User: The target is a DUF3303 domain-containing protein from Chloroflexota.

Target sequence: MRFHIKGQHSPENCFSGHGLTSPVSNWPERCKELGIDFVAGGACNPEHSIFMLVETDDMDKITELVNPVLGRFVYEVTPVRAVV

Starting antibody Fv, with heavy (HC) and light (LC) chains each numbered sequentially: VH: QVQLVQSGAEVKKPGSSVKVSCKASGGLFIYSHFSWVRQAPGQGLEWMGSISPLDGETNYAQKFQGRVTITADESTSTAYMELSSLRSEDTAVYYCARGSVLYFSHWGQGTLVTVSS VL: DIQMTQSPSSVSASVGDRVTITCRASQGILNDLNWYQQKPGKAPKLLIYAASYLQSGVPSRFSGSGSGTDFTLTISSLQPEDFATYYCQQTYSYYTFGQGTKVEIK

A model of the two together, with the target as the first chain:
């Protein structure tokens, strides 16, 4: 099943302002470790938001993927149908 | 599956430099996050710096700014840490760590660097 | 810099005891706090991330709690293999480790 994941954080909790790199660059490795198929991902820096498009049959894996960032991000997880 | 194997122990003189390697296997190297953490004998853990291989972005602890250089080589799946102007207080075990920006889930075996005249 | 202060510096306990280690941040760090275990001569091992989430393969007797400035690692029933030094680490702004807490089994 395919999921669109959108995360958004406040400007004061931005990773780059705290000597950290964006978690977006690391998501393909996190997905591989969890057995989640990473389809696409990106960031919209002006909106302080990130998105992922992933595939998994196990919703608990999505929770495990986002757990490390729950203190910084508000997430929206939406099941979607693949058109192609 | 993820493994980190570091270069061997080194003995260095004050004023010299050391470059420690960290060979990674498993995972997706360019999407990794690598950090270097040292531990002086009988002391705690001290973060030195980190790198994201995808874009080469580095972050260094202020204490080491100007003395430490962290690099990554995708072709060999190897991260490096170079510390210059060595002093006796730089004697420590140097660890590489891998994981996410927010936690270090895998660690190398450590590299003892001894600085003595 | 964010300073991390652990308490106590050491504890001596018996197998089966409940052990509690605290970690205090010099400023609010949300839940961006990890716990590591280190045995003599070994690399650290991640136990807890994001204050309360158990790393895969870590026994359920380990738990973490707290947010903001005050955090706790609890070992519900101490085992012989838990003899080690424990470090907290903040990841809110750069990375800072606590000074460590040595757990000795009598």

Reply: Every structure and change in binding described here is predicted, not measured.

User: Does LC Y53->F/Y94->T strengthen or weaken the complex with the target?

Reply: It is predicted to strengthen it, and this variant becomes the template. LC F53 rests against target N67 as the tyrosine did. LC T94 keeps the backbone hydrogen bond to target H18 and the contact with G19, so neither hydroxyl-bearing ring seems necessary in its original form. Nearby, HC N59 gains a hydrogen bond to target T21, while HC V101 leaves F15. These small shifts do not clearly explain the gain.

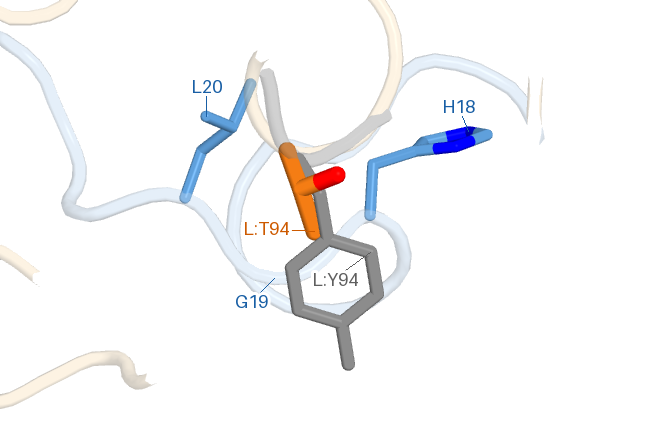
LC Y94->T beside target H18, G19 and L20, with the old side chain gray, the new one orange and target residues blue. Dashes in these pictures mark polar contacts in a single prediction; the discussion ignores those that don't recur across predictions.

User: Describe how the HC Y31->N/S32->G variant binds compared with the template.

Reply: It is predicted to bind far more weakly, with no reliable placement on the target. In the template's CDR-H1, Y31 lies against target P28 and bonds to N26 through its backbone, while S32 hydrogen-bonds to target E29. Losing the ring, the serine hydroxyl or both could loosen this loop.

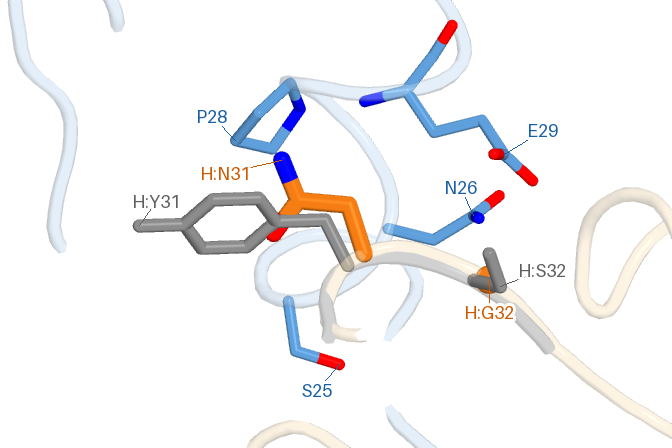
HC Y31->N/S32->G overlaid on the template pose, near target N26, P28 and E29.

User: Evaluate HC Y31->R/LC Y92->W: better binder, worse binder, or equivalent?

Reply: A much worse binder by prediction, again without a dependable pose. Arginine replaces the ring beside target P28 with a flexible, charged chain. In CDR-L3, LC Y92 hydrogen-bonds to target N13 and lies against H18 and R72, and tryptophan is larger and lacks its hydroxyl. Either substitution could be responsible.

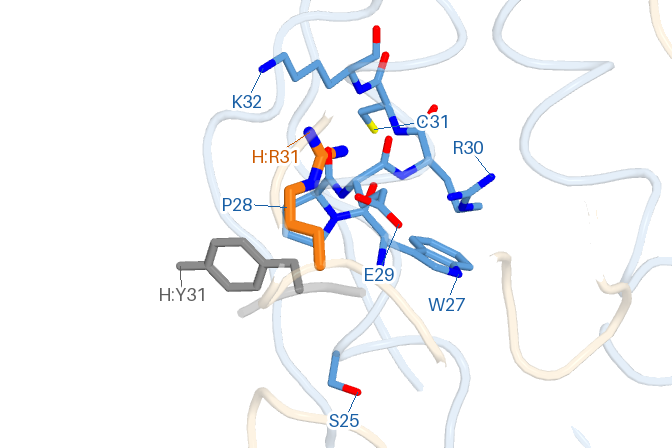
HC Y31->R overlaid on the template pose, near target P28, E29 and K32.

User: If HC Y31->Q/G99->W went into the binder, would the complex be more or less stable?

Reply: Far less stable in the model, which finds no convincing arrangement. HC position 31 again loses its ring. HC G99, in CDR-H3, makes backbone hydrogen bonds to target N26 and R30, and tryptophan may be too bulky for so close an approach.

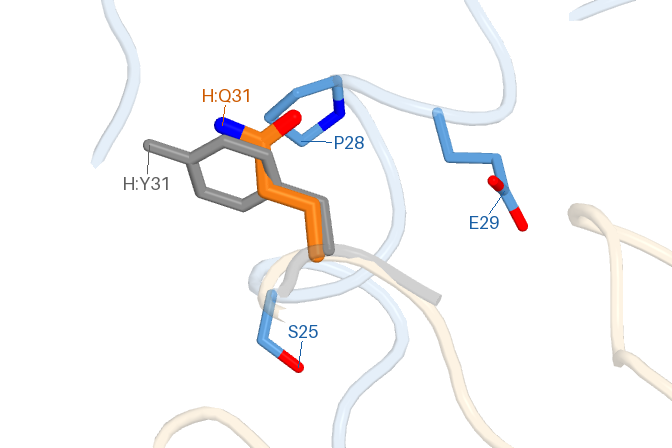
HC Y31->Q overlaid on the template pose, near target S25, P28 and E29.

User: Does HC G99->E/LC D32->Q strengthen or weaken the complex?

Reply: The prediction is that it strengthens it, making this the new template. HC E99 keeps the backbone bond to target N26, though not to R30, so glycine is not essential here. In CDR-L1, Q32 trades a salt bridge with target R72 for packing against it and a hydrogen bond to the P68 backbone.

HC H33 also settles against target T21 and N26 and hydrogen-bonds to S25, while HC L28 and S32 lose contacts with E29 and HC V101 leaves L20. The gain may come from this wider rearrangement.

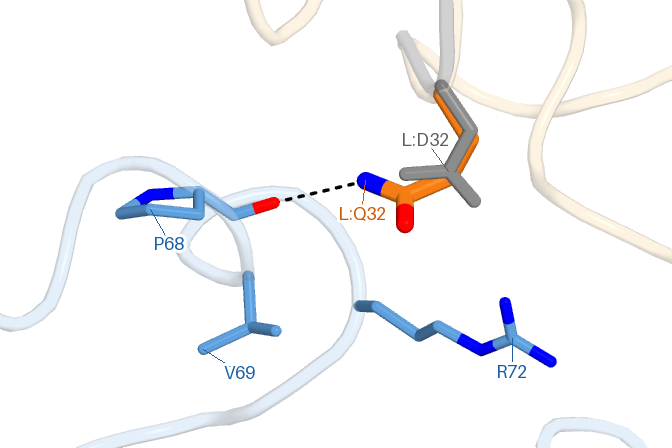
LC D32->Q beside target P68, V69 and R72.

User: How does the HC H33->A/LC S93->K variant bind compared with the template?

Reply: Far more weakly, according to the prediction, and its position is unresolved. Alanine cannot reproduce the contacts of HC H33 with target T21, S25 and N26. Lysine replaces the small LC S93, which touches and hydrogen-bonds to target H18. Both chains may therefore lose an anchor.

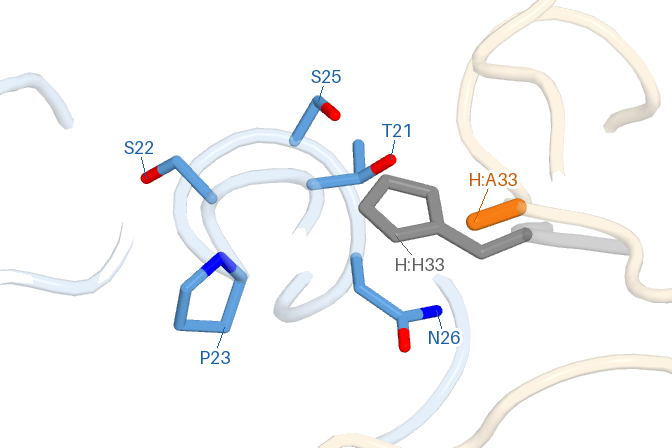
HC H33->A overlaid on the template pose, near target T21, S25 and N26.

User: Is HC H33->D/LC S93->K a better, worse or equivalent binder?

Reply: A much worse predicted binder, also without a trustworthy pose. Aspartate can accept hydrogen bonds, but it brings a charge and lacks histidine's ring for packing against target T21 and N26. Since LC K93 is present again, the lysine alone could account for both results.

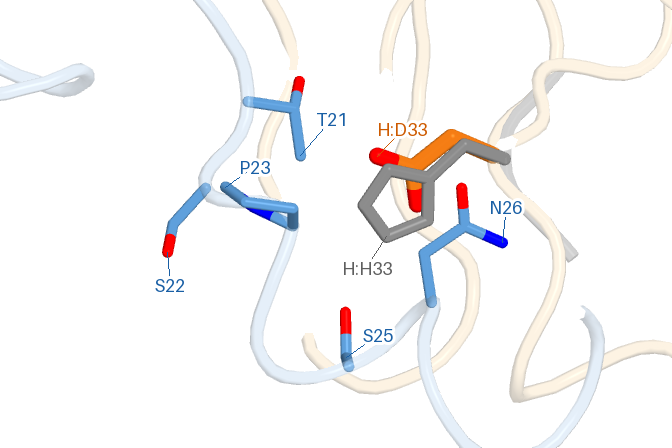
HC H33->D overlaid on the template pose, near target T21, S25 and N26.

User: With HC H33->F/Y103->L, would the complex be more or less stable?

Reply: Much less stable as modelled, with no settled binding mode. Phenylalanine keeps a ring at HC position 33 but cannot hydrogen-bond to target S25. Leucine likewise cannot make the hydrogen bond from HC Y103 to target R30, where the tyrosine also packs against R30 and P68. These polar contacts may matter, though their effects cannot be separated.

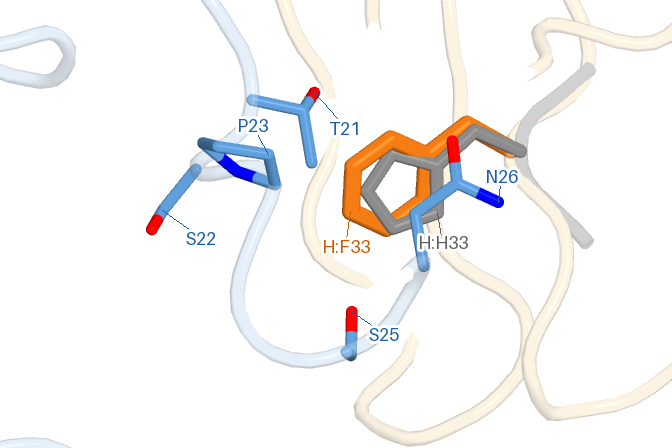
HC H33->F overlaid on the template pose, near target T21, S25 and N26.

User: Does HC Y31->F/LC Y95->F strengthen or weaken the complex?

Reply: It is predicted to do neither, so the template stays. HC F31 keeps the backbone bond to target N26 and the packing on P28, though it loses touch with E29. LC F95 meets target L20 just as tyrosine does. Both hydroxyls appear dispensable when the rings remain.

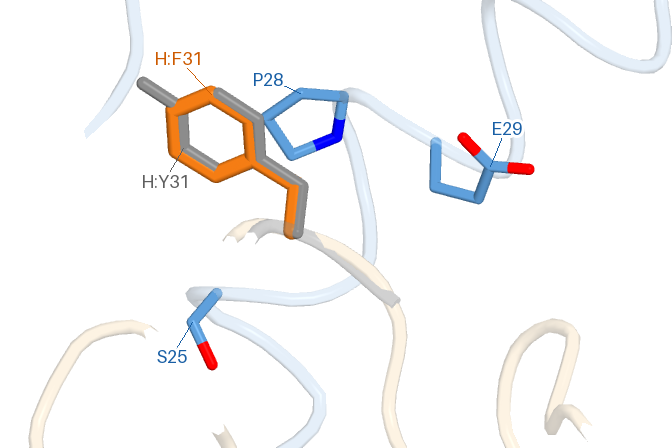
HC Y31->F beside target S25, P28 and E29.

User: Describe how the HC L102->Q/Y103->R variant binds relative to the template.

Reply: It is expected to bind more tightly, and it takes over as the template. In CDR-H3, Q102 keeps leucine's contact with target F15. R103 still packs against target R30 and P68, and it gives up the hydrogen bond to R30 while forming a salt bridge with E33. That bridge plausibly outweighs the repulsion from R30. Elsewhere, HC H33 and E57 gain hydrogen bonds to the target while HC S50, S52 and S100 lose theirs, so the cause is uncertain.

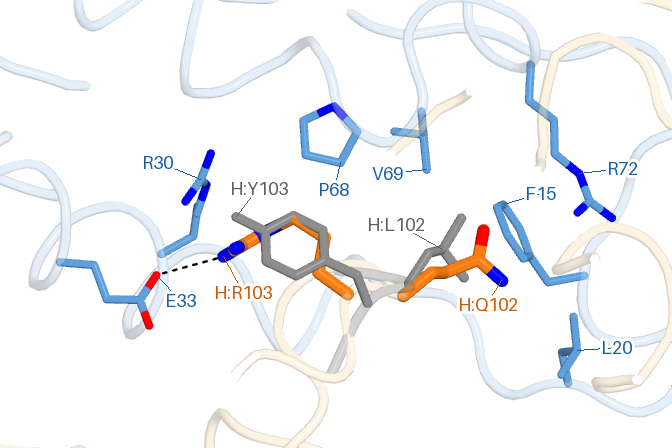
HC L102->Q/Y103->R beside target F15, R30, E33 and P68.

User: Evaluate HC L28->K/Y31->I: better, worse or equivalent?

Reply: A far worse binder in the prediction. HC L28 lies against target E29 and K32 and bonds to E29 through its backbone, whereas lysine only grazes E29, perhaps repelled by K32. HC I31 retains tyrosine's contacts with target N26, P28 and E29. The visible damage is mainly at HC position 28, although the missing ring may also cost something.

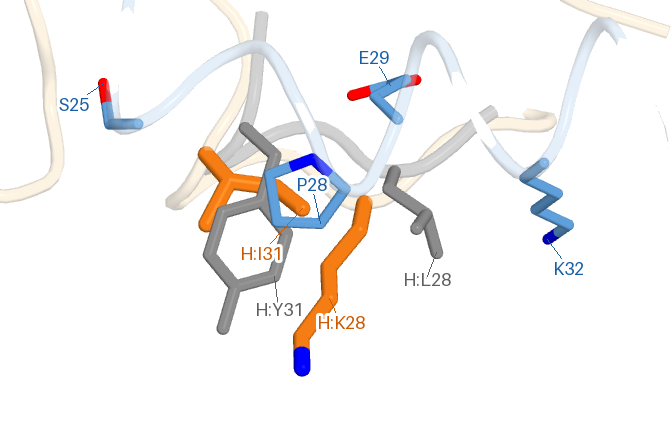
HC L28->K/Y31->I beside target P28, E29 and K32.

User: If HC H106->F/LC A50->Y went in, would the complex be more or less stable?

Reply: It is computed to be far less stable. HC H106 has no lasting target contact, and phenylalanine merely brushes target E33. In CDR-L2, Y50 keeps alanine's contact with target P68 and adds V69. Several HC contacts shift, including lost hydrogen bonds from H33 to target N26 and from E57 to T21. The larger residue may disturb the fit, but the contacts do not explain so large a drop.

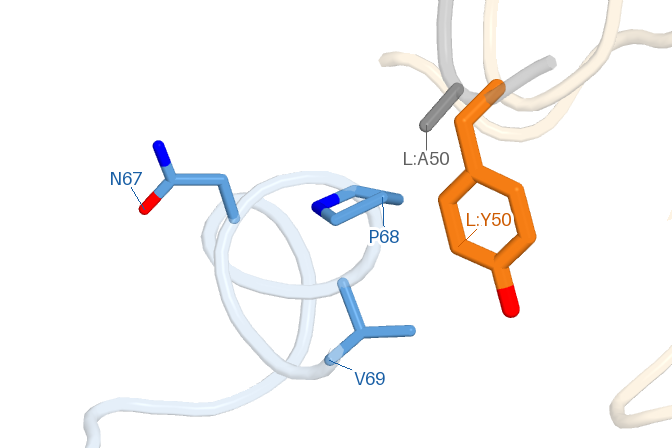
LC A50->Y beside target N67, P68 and V69.

User: Does HC G27->L/L28->W strengthen or weaken the complex?

Reply: Neither, by prediction, and the template is unchanged. HC L27, like glycine, hardly reaches target E29 and K32. HC W28 keeps the backbone bond to E29 and packs against target P28 and K32, suggesting that another large hydrophobic residue can serve here.

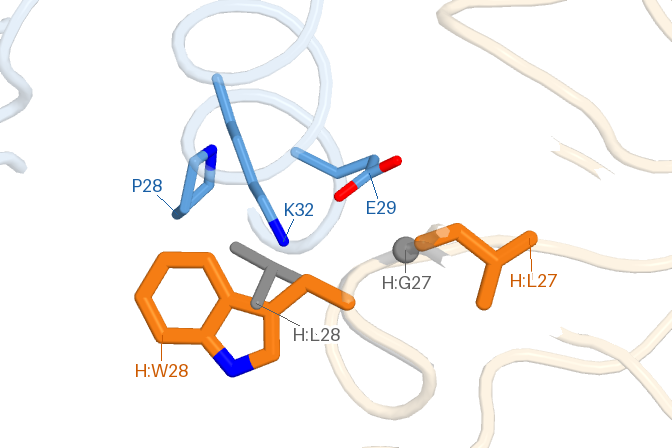
HC G27->L/L28->W beside target P28, E29 and K32.

User: How does the LC Y49->K/S93->I variant bind compared with the template?

Reply: It is predicted to bind far more weakly, and no credible pose emerges. LC Y49 is a framework residue whose ring covers target N67 and P68, a surface lysine may fit poorly. Isoleucine at LC position 93 cannot make serine's hydrogen bond to target H18. Either loss could matter.

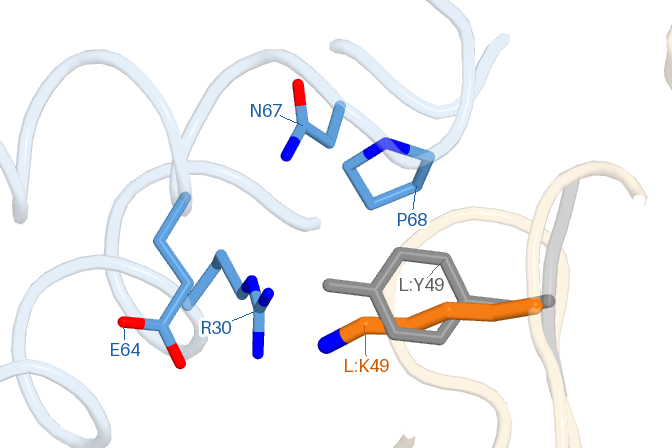
LC Y49->K overlaid on the template pose, near target R30, E64, N67 and P68.

User: Is HC L28->A/Y31->K better, worse or equivalent?

Reply: A much worse binder, as computed. Both backbone hydrogen bonds survive, from HC A28 to target E29 and from HC K31 to N26. However, alanine loses leucine's packing on E29 and K32, and lysine touches P28 but no longer E29. Backbone bonds alone seem insufficient for this loop.

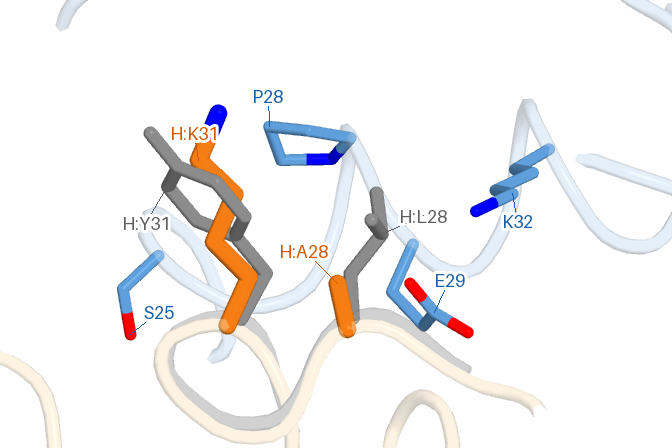
HC L28->A/Y31->K beside target P28, E29 and K32.

User: Would HC R103->Y/LC Q32->D make the complex more or less stable?

Reply: Less stable, the model indicates. Both substitutions restore starting residues. HC Y103 regains its hydrogen bond to target R30 but loses the E33 salt bridge and P68 contact, while LC D32 recovers its salt bridge with target R72. This supports keeping HC R103 and LC Q32 together, and suggests that salt bridges are not interchangeable.

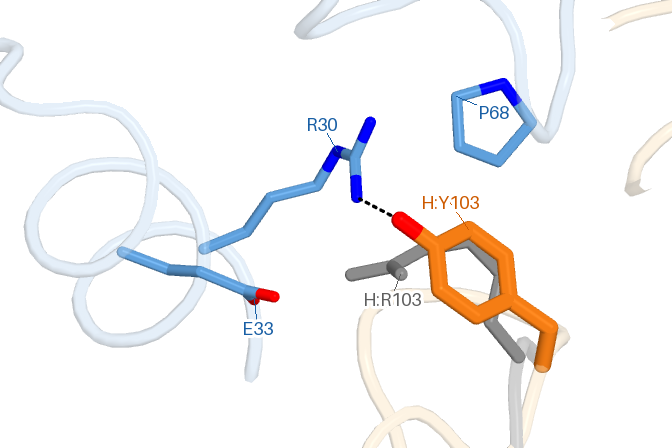
HC R103->Y beside target R30, E33 and P68.

User: Does LC Q32->Y/S93->N strengthen or weaken the complex?

Reply: It is predicted to weaken it greatly. LC Y32 reaches further than glutamine, packing against target V69, G71 and R72 and hydrogen-bonding to the V69 and R72 backbone. LC N93 still touches target H18 but loses the hydrogen bond, and HC E57 and N59 lose theirs to T21. Those losses may outweigh the added contacts.

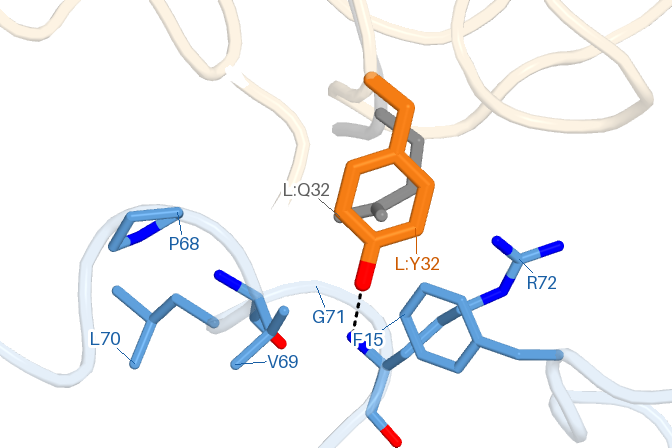
LC Q32->Y beside target V69, G71 and R72.

User: Describe how the HC G27->I/LC Y92->I variant binds compared with the template.

Reply: Its predicted binding is weaker. HC I27 gains packing on target E29, but LC I92 keeps only the backbone bond to R72. Gone are tyrosine's hydrogen bonds to target N13 and the E12 backbone, and its packing on N13, H18 and R72. LC S93 also loses its bond to H18. The missing tyrosine is the likelier cause.

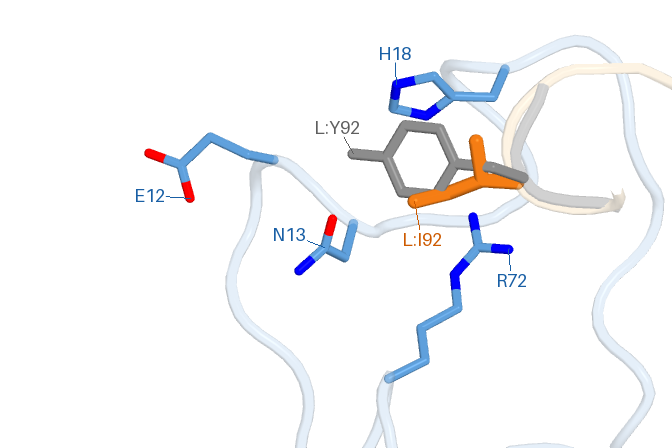
LC Y92->I beside target E12, N13, H18 and R72.

User: Which design is best overall?

Reply: The template carrying HC G99->E/L102->Q/Y103->R and LC D32->Q/Y53->F/Y94->T. It has a confidently modelled interface and is predicted to bind far better than the starting design.

Its sequence is: VH: QVQLVQSGAEVKKPGSSVKVSCKASGGLFIYSHFSWVRQAPGQGLEWMGSISPLDGETNYAQKFQGRVTITADESTSTAYMELSSLRSEDTAVYYCARESVQRFSHWGQGTLVTVSS VL: DIQMTQSPSSVSASVGDRVTITCRASQGILNQLNWYQQKPGKAPKLLIYAASFLQSGVPSRFSGSGSGTDFTLTISSLQPEDFATYYCQQTYSTYTFGQGTKVEIK

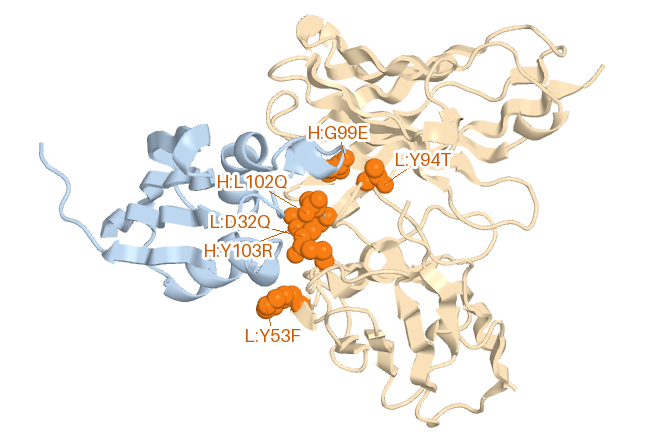
The whole final complex, with the target pale blue, the binder pale orange and side chains that differ from the start as orange spheres.

User: What does this target want from a binder?

Reply: With the caveat that all substitutions come in pairs, the predictions favor a large hydrophobic residue at HC 28 and an aromatic ring at HC 31, covering target P28, E29 and K32. They favor histidine at HC 33 for packing and hydrogen bonding around target T21, S25 and N26. In CDR-H3, R98 and R103 supply positive charge for target E29 and E33, and V101 packs between the P23 and P68 regions.

On the LC, they favor Q32 against target R72, Y92 reaching E12, N13 and H18, and a small hydrogen-bonding S93 beside H18. Y49, A50 and F53 cover target N67 and P68, and a ring at LC 95 meets L20.

The changes to avoid, on these predictions, are shrinking or charging HC 28, removing the HC 31 ring, replacing HC H33 or LC Y49, Y92 or S93, and adding bulky aromatics at HC 99, LC 32 or LC 50. Extra contacts do not reliably improve predicted binding when existing ones are lost.